Design review of a minibinder against a Dictyobacter peptidase C51 domain

The binder covered a largely hydrophobic surface on the Peptidase C51 domain-containing protein from Dictyobacter, running from a short helix across several strands to the neighbouring loops. All structures and outcomes here were computed, and none was measured in an assay.

Target sequence: MGNGAEWVGGAASNGWITSSEPNPYGPSIIVLQPYTQGASAYGHVGVVESGVSAASANANGVSVSNMNWNGGVGVISYWTFHPGAGVTFIWHP

Starting binder, 88 residues: MKKLNWKEVKSEMRKRLEKLENGKTASIELGESEDGVLIVFIRKIVDEEGERYLVMFRVRDKKTGKFKPDPAESEFPPELLERFLNNL

Co-folded model of the target and the binder:
């Protein structure tokens, strides 16, 4: 089982969507487990600001707006993350 | 279990964040599964580097009452936090 999927099931019971793929129709929150794709021991949370199809996400990754990832403290920057082990997307429909 | 009205939850979160003092934390339950409760914590940080918010997702184990060990967190400047809230 992928690491990211194990803890996110709780959001689903309250009408949130949790998925191994981003929201195809609008924004979503990306959550990386610790050490996933360069995340620290505390994991990482970022914002996917628009919809991305699963096909595009799997082929090209998803562009994520972040702080403290590739621009220093106080700077919003963009980085490409990929669906896969330890990656979960969350959104409210 | 209470069904969330997400519009009302977002409104309440914004009110709490407007009143949030430096160094303090607001939290909201986002949902519940068979084995855990998903909670977001948002802590306001204002120092020499500016204003930002530590956003942390945690799961509280329903069987033990303790938080599971794999939090996910990031610091959000106000602009990114606003995008987060507006796009949920």
């Amino acid at each position: 089982m992928g690491n990211g999927a194990e803890w996110v099931g709780g959001a689903a019971s309250n009408g949130w969507i949790t998925s191994s793929e981003p929201n195809p129709y609008g924004p979503s929150i990306i959550v990386l487990q610790p050490y996933t794709q360069g995340a620290s021991a505390y994991g990482h949370v970022g914002v996917v600001e628009s919809g991305v199809s699963a096909a595009s996400a799997n082929a090209n990754g998803v562009s994520v707006s972040n702080m403290n990832w590739n621009g220093g403290v106080g700077v919003i920057s963009y980085w490409t993350f990929h669906p896969g082990a330890g990656v979960t997307f969350i959104w409210h429909p | 279990m209470k069904k969330l009205n997400w519009k009302e939850v977002k409104s309440e979160m914004r009110k709490r964040l407007e009143k949030l003092e430096n160094g303090k934390t607001a939290s909201i339950e986002l949902g519940e599964s068979e084995d855990g409760v998903l909670i977001v914590f948002i802590r306001k940080i204002v120092d020499e580097e500016g204003e930002r918010y530590l956003v942390m997702f945690r799961v509280r184990d329903k069987k033990t009452g303790k938080f599971k060990p794999d939090p996910a967190e990031s610091e959000f400047p106000p602009e990114l936090l606003e995008r987060f809230l507006n796009n949920l």

At the start, the binder's first helix lay against target W16, its sheet covered target W7 and V45, and its second helix crossed target I29 and V47. Each design changed the binder and was compared with the reference, the best design up to that point.

1. P71→K changed a loop proline that only grazed target P34, Y42 and G43. The design came out ahead in the prediction and became the reference. The lysine also made little contact, although binder F57 now reached target V31. Removing proline may have freed the loop, but the contacts offered no clear explanation.

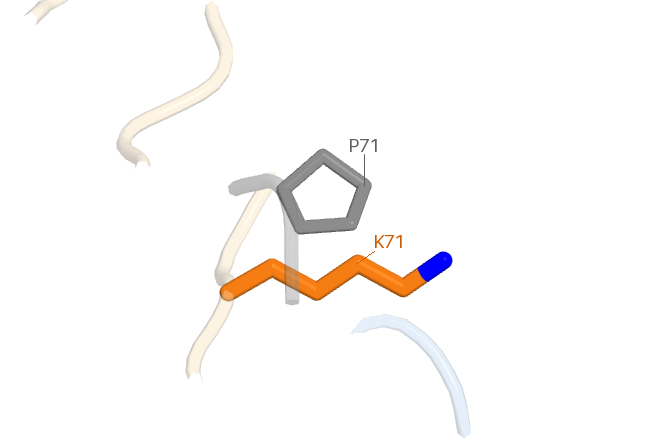
P71→K, with the old side chain gray and the new one orange; target residues, blue in the close-ups, are too distant to appear here. Dashes in these pictures mark polar contacts in a single prediction; some don't hold up in repeat predictions, and the text doesn't count them.

2. E75→Y + L80→D replaced a strand glutamate that brushed target M67 and a helix leucine resting on target V47, S65, N66 and I76. By the model, this design was less likely to bind. The tyrosine lay against M67, while the aspartate hydrogen-bonded to S65 but sat near target E49. Trading hydrophobic packing for charge repulsion probably hurt, though the tyrosine may have contributed.

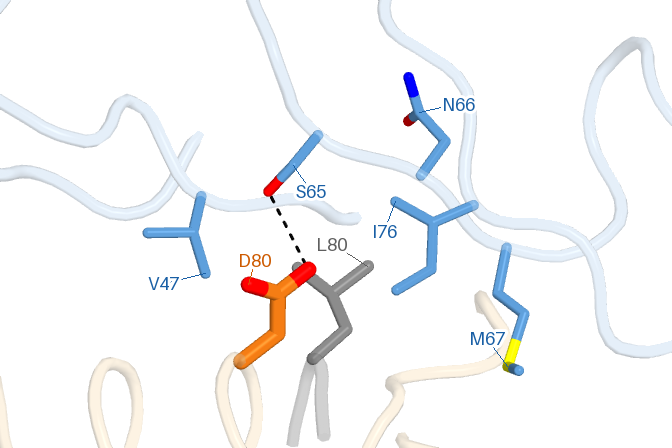
L80→D with target V47, S65, N66, M67 and I76.

3. A72→T enlarged a fourth-strand alanine lying lightly against target V31, L32 and Y42 through V45. It came out behind in the prediction. The threonine hydrogen-bonded to target W7 and pressed on W7 and V45, and the binder shifted on the target. A branched side chain may not have fitted without displacing its surroundings.

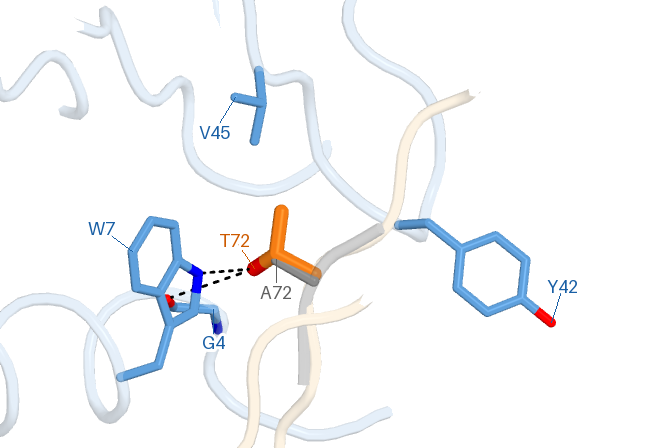
A72→T with target G4, W7, Y42 and V45, the old binder overlaid on the new pose.

4. W6→Y + S74→G changed a first-helix tryptophan touching target H92 and a strand serine hydrogen-bonded to target H44 and the V45 backbone. The model rated the pair more likely to bind, and both were carried forward. Y6 formed a backbone hydrogen bond with target N14 and nestled against G15, W16, H92 and P93, while binder L4 and V9 reached target N14 and W16, respectively. Since the glycine gave up the serine's bonds, better seating of the first helix was the likelier cause.

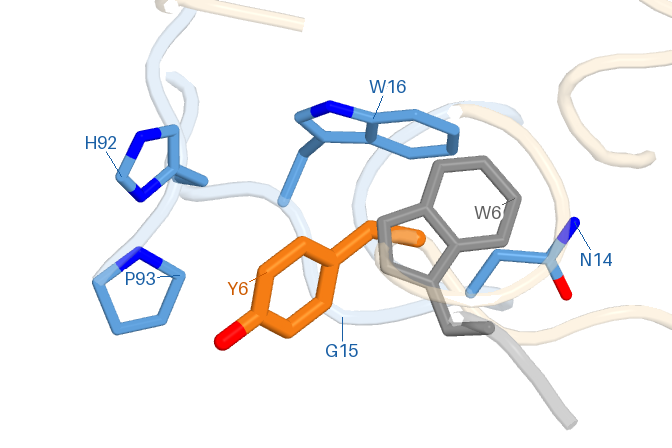
W6→Y with target N14, G15, W16, H92 and P93, the old binder overlaid on the new pose.

5. E32→N + E75→F replaced two strand glutamates, the first with a backbone hydrogen bond to target S13 and the second bonded to target N68. The design fell far behind in the prediction. The asparagine kept the S13 bond, but the phenylalanine merely lay against target M67 and N68, and binder L4 lost its bond to target N14. The missing polar contacts may have mattered, though neither change was tested alone.

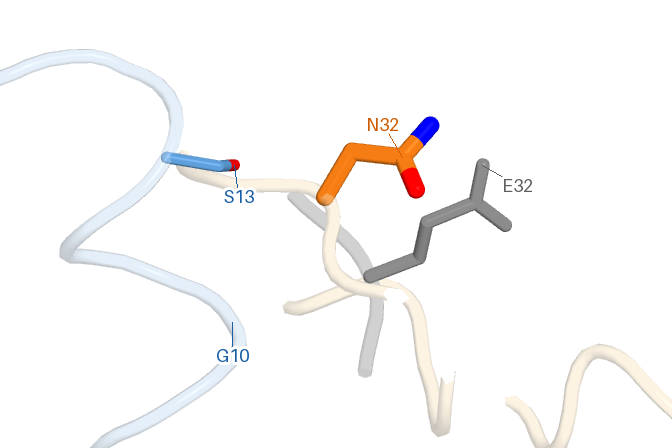
E32→N with target G10 and S13.

6. L80→V shortened the helix leucine that sat on target V47, S65 and N66. Binding became less likely, by the model. The valine touched target V47 and I76 but no longer reached S65 or N66. Together with design 2, this suggested that the site needed leucine's length as well as its hydrophobicity.

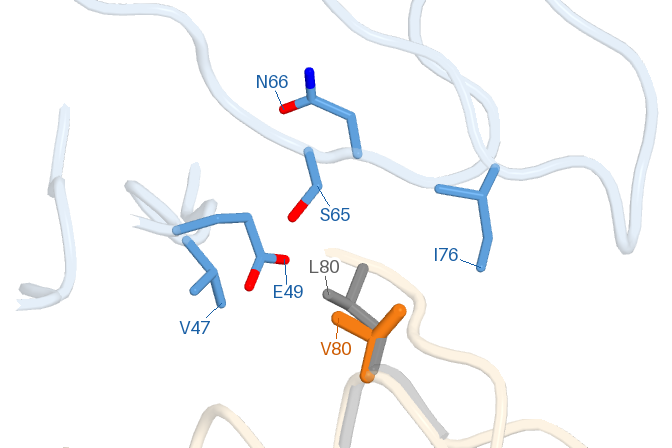
L80→V with target V47, E49, S65, N66 and I76.

7. K10→N + L88→W changed a first-helix lysine that skimmed target H92 and the terminal leucine, which lay on target W16 and I29. The prediction put this design behind the reference. The asparagine had no lasting contact, and the tryptophan kept W16 but lost I29. Its broad ring may have been too bulky to settle against both.

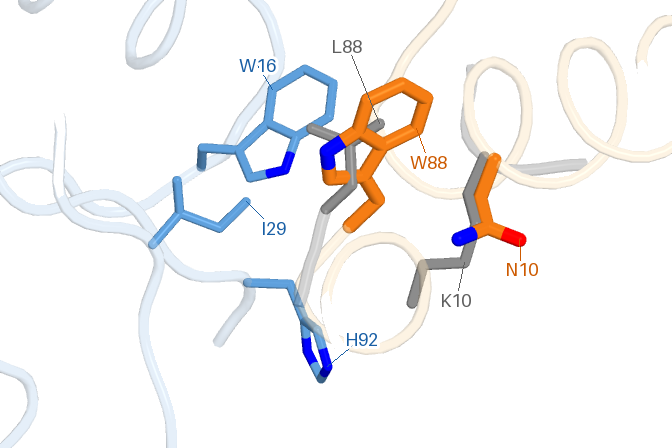
L88→W + K10→N with target W16, I29 and H92.

8. S33→D + D70→E altered a first-strand serine against target G9 and a loop aspartate that touched target G2 and W7, bonded to the N3 backbone and lay near the acidic E6. The pair came out ahead in the prediction and formed the new reference. D33 only brushed target G10, and E70 kept the W7 contact. Binder residues 35 and 70 no longer placed negative charge beside target E6, which may have helped, although binder K68 also lost its salt bridge there.

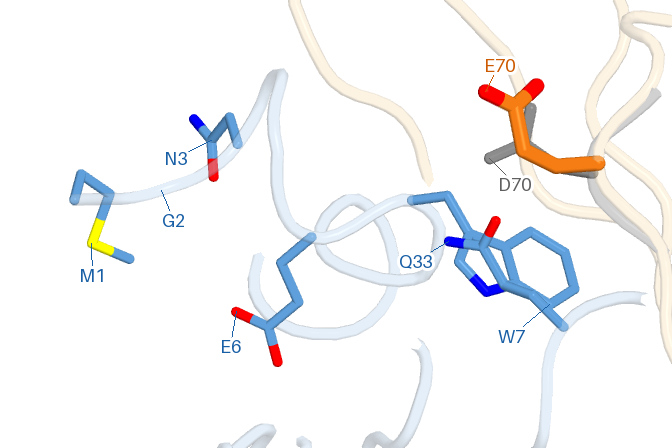
D70→E with target M1, G2, N3, E6, W7 and Q33.

9. E32→L + F76→W replaced the glutamate whose backbone bonded to target G10 and S13 and a fourth-strand phenylalanine resting on target V45. The design was far less likely to bind, by the model. The binder could not be placed reliably, so no new contacts could be read. Tryptophan may have overfilled the space over V45, but the loss of E32 could equally have been responsible.

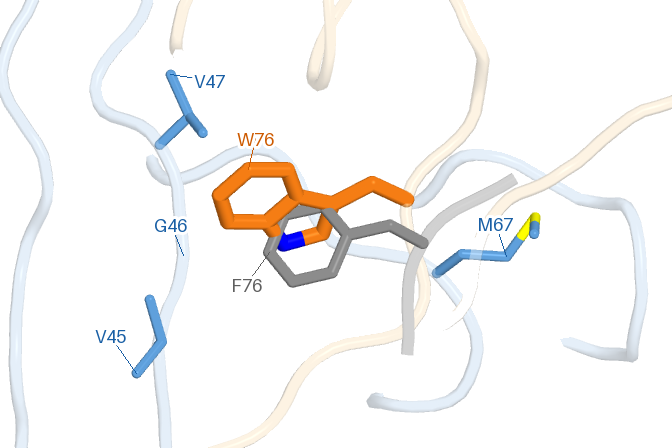
F76→W with target V45, G46, V47 and M67.

10. A72→I + P77→M changed the alanine, now against target W7 and V31, and a loop proline on target M67 and I76. This design came out far behind in the prediction. The methionine kept the proline's partners and the isoleucine added target G43 and H44, yet binder L38, E79 and L88 each lost a contact. Crowding at position 72 would agree with design 3, though removing proline may also have loosened the turn into the second helix.

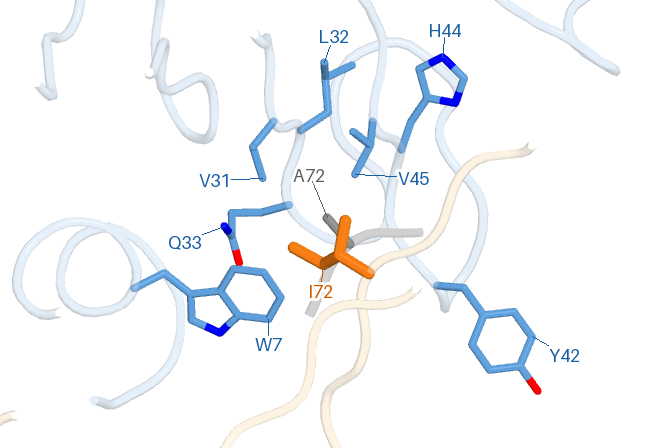
A72→I with target W7, V31, L32, Q33, Y42, H44 and V45.

11. K2→A + F57→L + R83→S removed a lysine with no persistent contact, a third-strand phenylalanine on target W7 and V45, and a helix arginine salt-bridged to target E49. The model judged binding less likely. Position 2 stayed uninvolved, the leucine touched target W7 and V31 but not V45, and the serine touched target V47. The smaller hydrophobe and the lost salt bridge were both plausible costs.

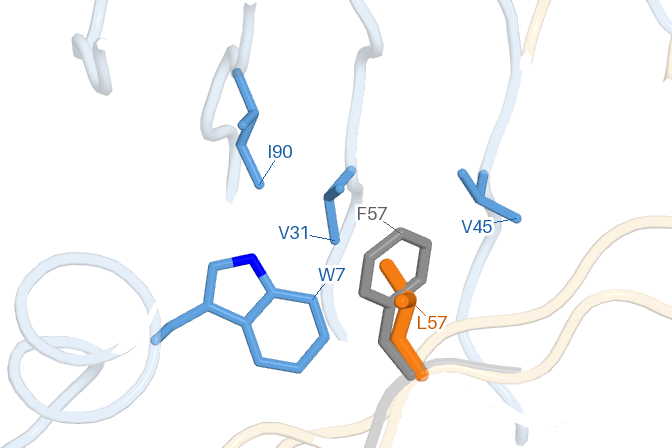
F57→L with target W7, V31, V45 and I90.

12. K10→Y + A72→N replaced the lysine, by then lying on target W16, and the alanine over target W7 and V31. In the prediction, the pair landed far behind. The tyrosine found no stable partner. The asparagine kept V31 and bonded to the backbone of target L32 and Y42, but both it and binder E70 lost W7. Those bonds apparently could not pay for a larger, polar group in a tight hydrophobic spot.

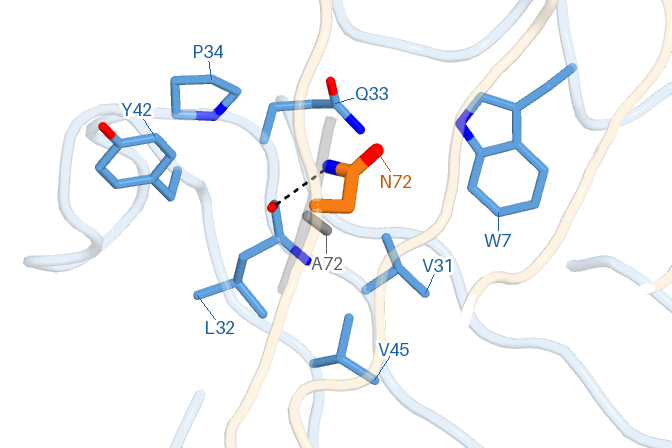
A72→N with target W7, V31, L32, Q33, P34, Y42 and V45.

13. K71→Y + A72→N changed the loop lysine lying on target Y42 and the same alanine over W7 and V31. By the model, binding was much less likely. The tyrosine still met Y42, and the asparagine retained both partners while hydrogen-bonding to target W7 and the L32 backbone. Two large setbacks sharing this asparagine pointed to it as the probable cause, despite its extra bonds.

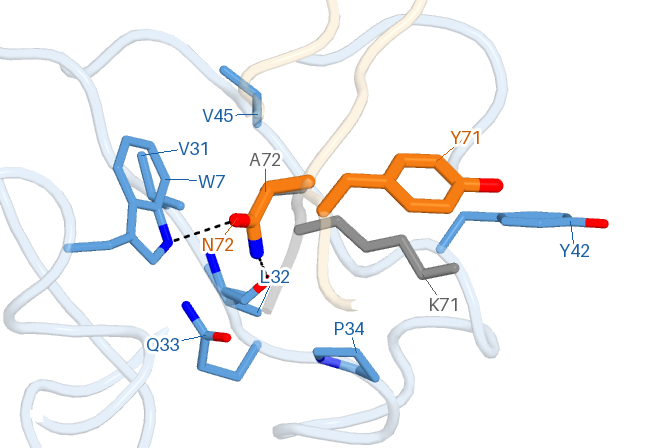
A72→N + K71→Y with target W7, V31, L32, Q33, P34, Y42 and V45.

14. L38→A + G74→S + N87→I changed a second-strand leucine on target V8 and A11, the glycine that grazed target V45, and a second-helix asparagine touching target P27. The design came out ahead in the prediction, and all three entered the reference. A38 sat against target W7 and G10, and S74 recovered its bonds to target H44 and V45. I87 spread across target P27, S28, I29 and W91 and formed a backbone bond with H92. Closer fit, restored bonds and added hydrophobic burial could each have helped.

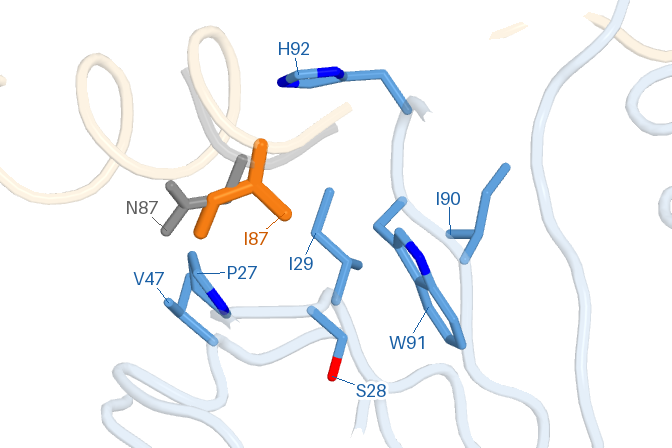
N87→I with target P27, S28, I29, V47, I90, W91 and H92.

15. L30→V + A38→L altered a first-strand leucine, which touched target A11 and W16 and made a backbone bond to N14, and the alanine on target W7 and G10. The result was less likely to bind, by the model. The valine lost A11, the leucine exchanged G10 for target V8, and binder I87 lost its bond to target H92. The sheet probably fitted the target helix better with leucine at 30 and alanine at 38.

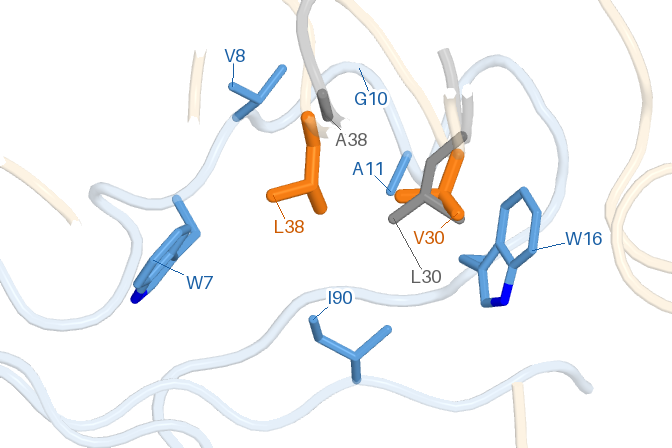
L30→V + A38→L with target W7, V8, G10, A11, W16 and I90.

16. R58→Y + E79→K replaced a third-strand arginine that just reached target W7 and a helix glutamate resting on target I76. The design came out about level in the prediction, and the reference stayed. The tyrosine brushed target Y42, and the lysine made only faint contact with I76. Both positions seemed peripheral, tolerating even a charge reversal at 79.

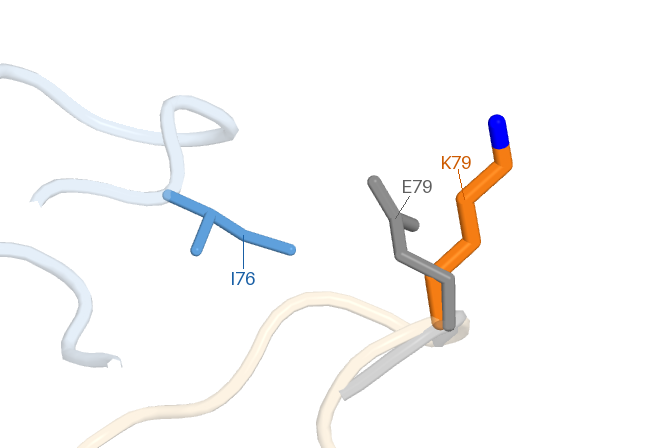
E79→K with target I76.

17. D33→T + R52→W + E75→G changed the aspartate now on target G9, a third-strand arginine on target M67 and V73, and the glutamate bonded to target N68. The prediction placed it behind the reference. Threonine and tryptophan kept their predecessors' partners, whereas the glycine lost the N68 bond. That loss, or glycine's flexibility within a strand, was the most apparent cost.

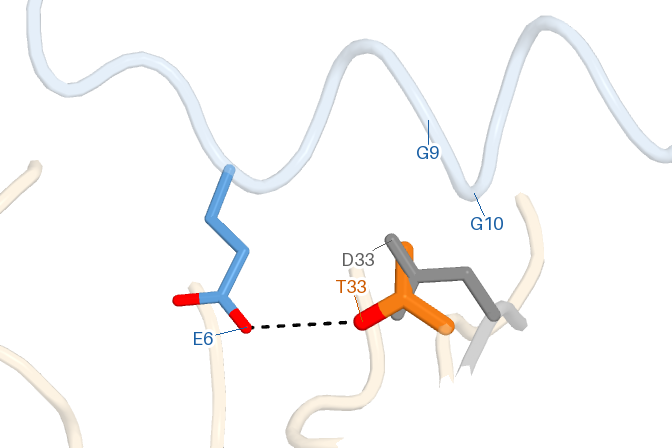
D33→T with target E6, G9 and G10.

18. L4→I + K71→R + F84→A replaced a loop leucine with a backbone bond to target N14, the lysine on target Y42, and a helix phenylalanine on target I29. The model found this design less likely to bind. The arginine added target P34 and a backbone bond to Q33, but the isoleucine lost the N14 bond and the alanine scarcely reached I29. Those losses presumably outweighed the additions.

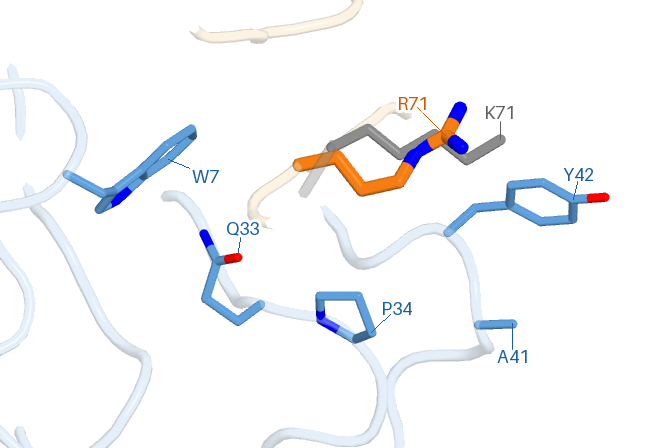
K71→R with target W7, Q33, P34, A41 and Y42.

Design 14 was the best overall, far ahead of the start in the prediction and with a confidently modelled interface. It carried W6→Y + S33→D + L38→A + D70→E + P71→K + N87→I, with position 74 back at serine.

Final binder: MKKLNYKEVKSEMRKRLEKLENGKTASIELGEDEDGVAIVFIRKIVDEEGERYLVMFRVRDKKTGKFKPEKAESEFPPELLERFLNIL

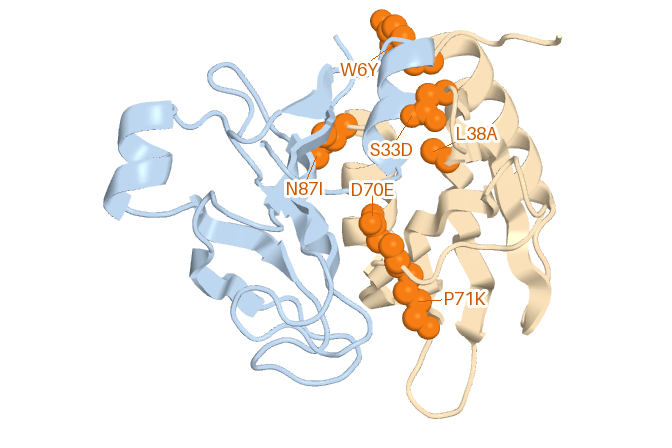
The final complex, with the target pale blue, the binder pale orange and side chains that differ from the start as orange spheres.

The predictions favored hydrophobic side chains sized to each patch: binder F57 and F76 over target V45, L80 on target V47, S65 and N66, and F84, I87 and L88 around target I29. Binder Y6 and L30 covered target W16, with a small A38 facing the target helix. Lysine was preferred to proline at binder position 71. Only positions 71, 72 and 80 were changed alone, so the other preferences were inferred from combinations.

The favored polar contacts joined binder E75 to target N68 and binder R83 to target E49, with backbone bonds to target S13, N14, Y42 and H92. Binder S74 bonded to target H44 and V45, though its own contribution remained unresolved.

The predictions argued most consistently against anything larger than alanine at binder position 72, even when it added hydrogen bonds. They also disfavored shortening L80 or making it acidic, and every design that replaced E32 or E75, or put tryptophan at 76 or 88, came out behind.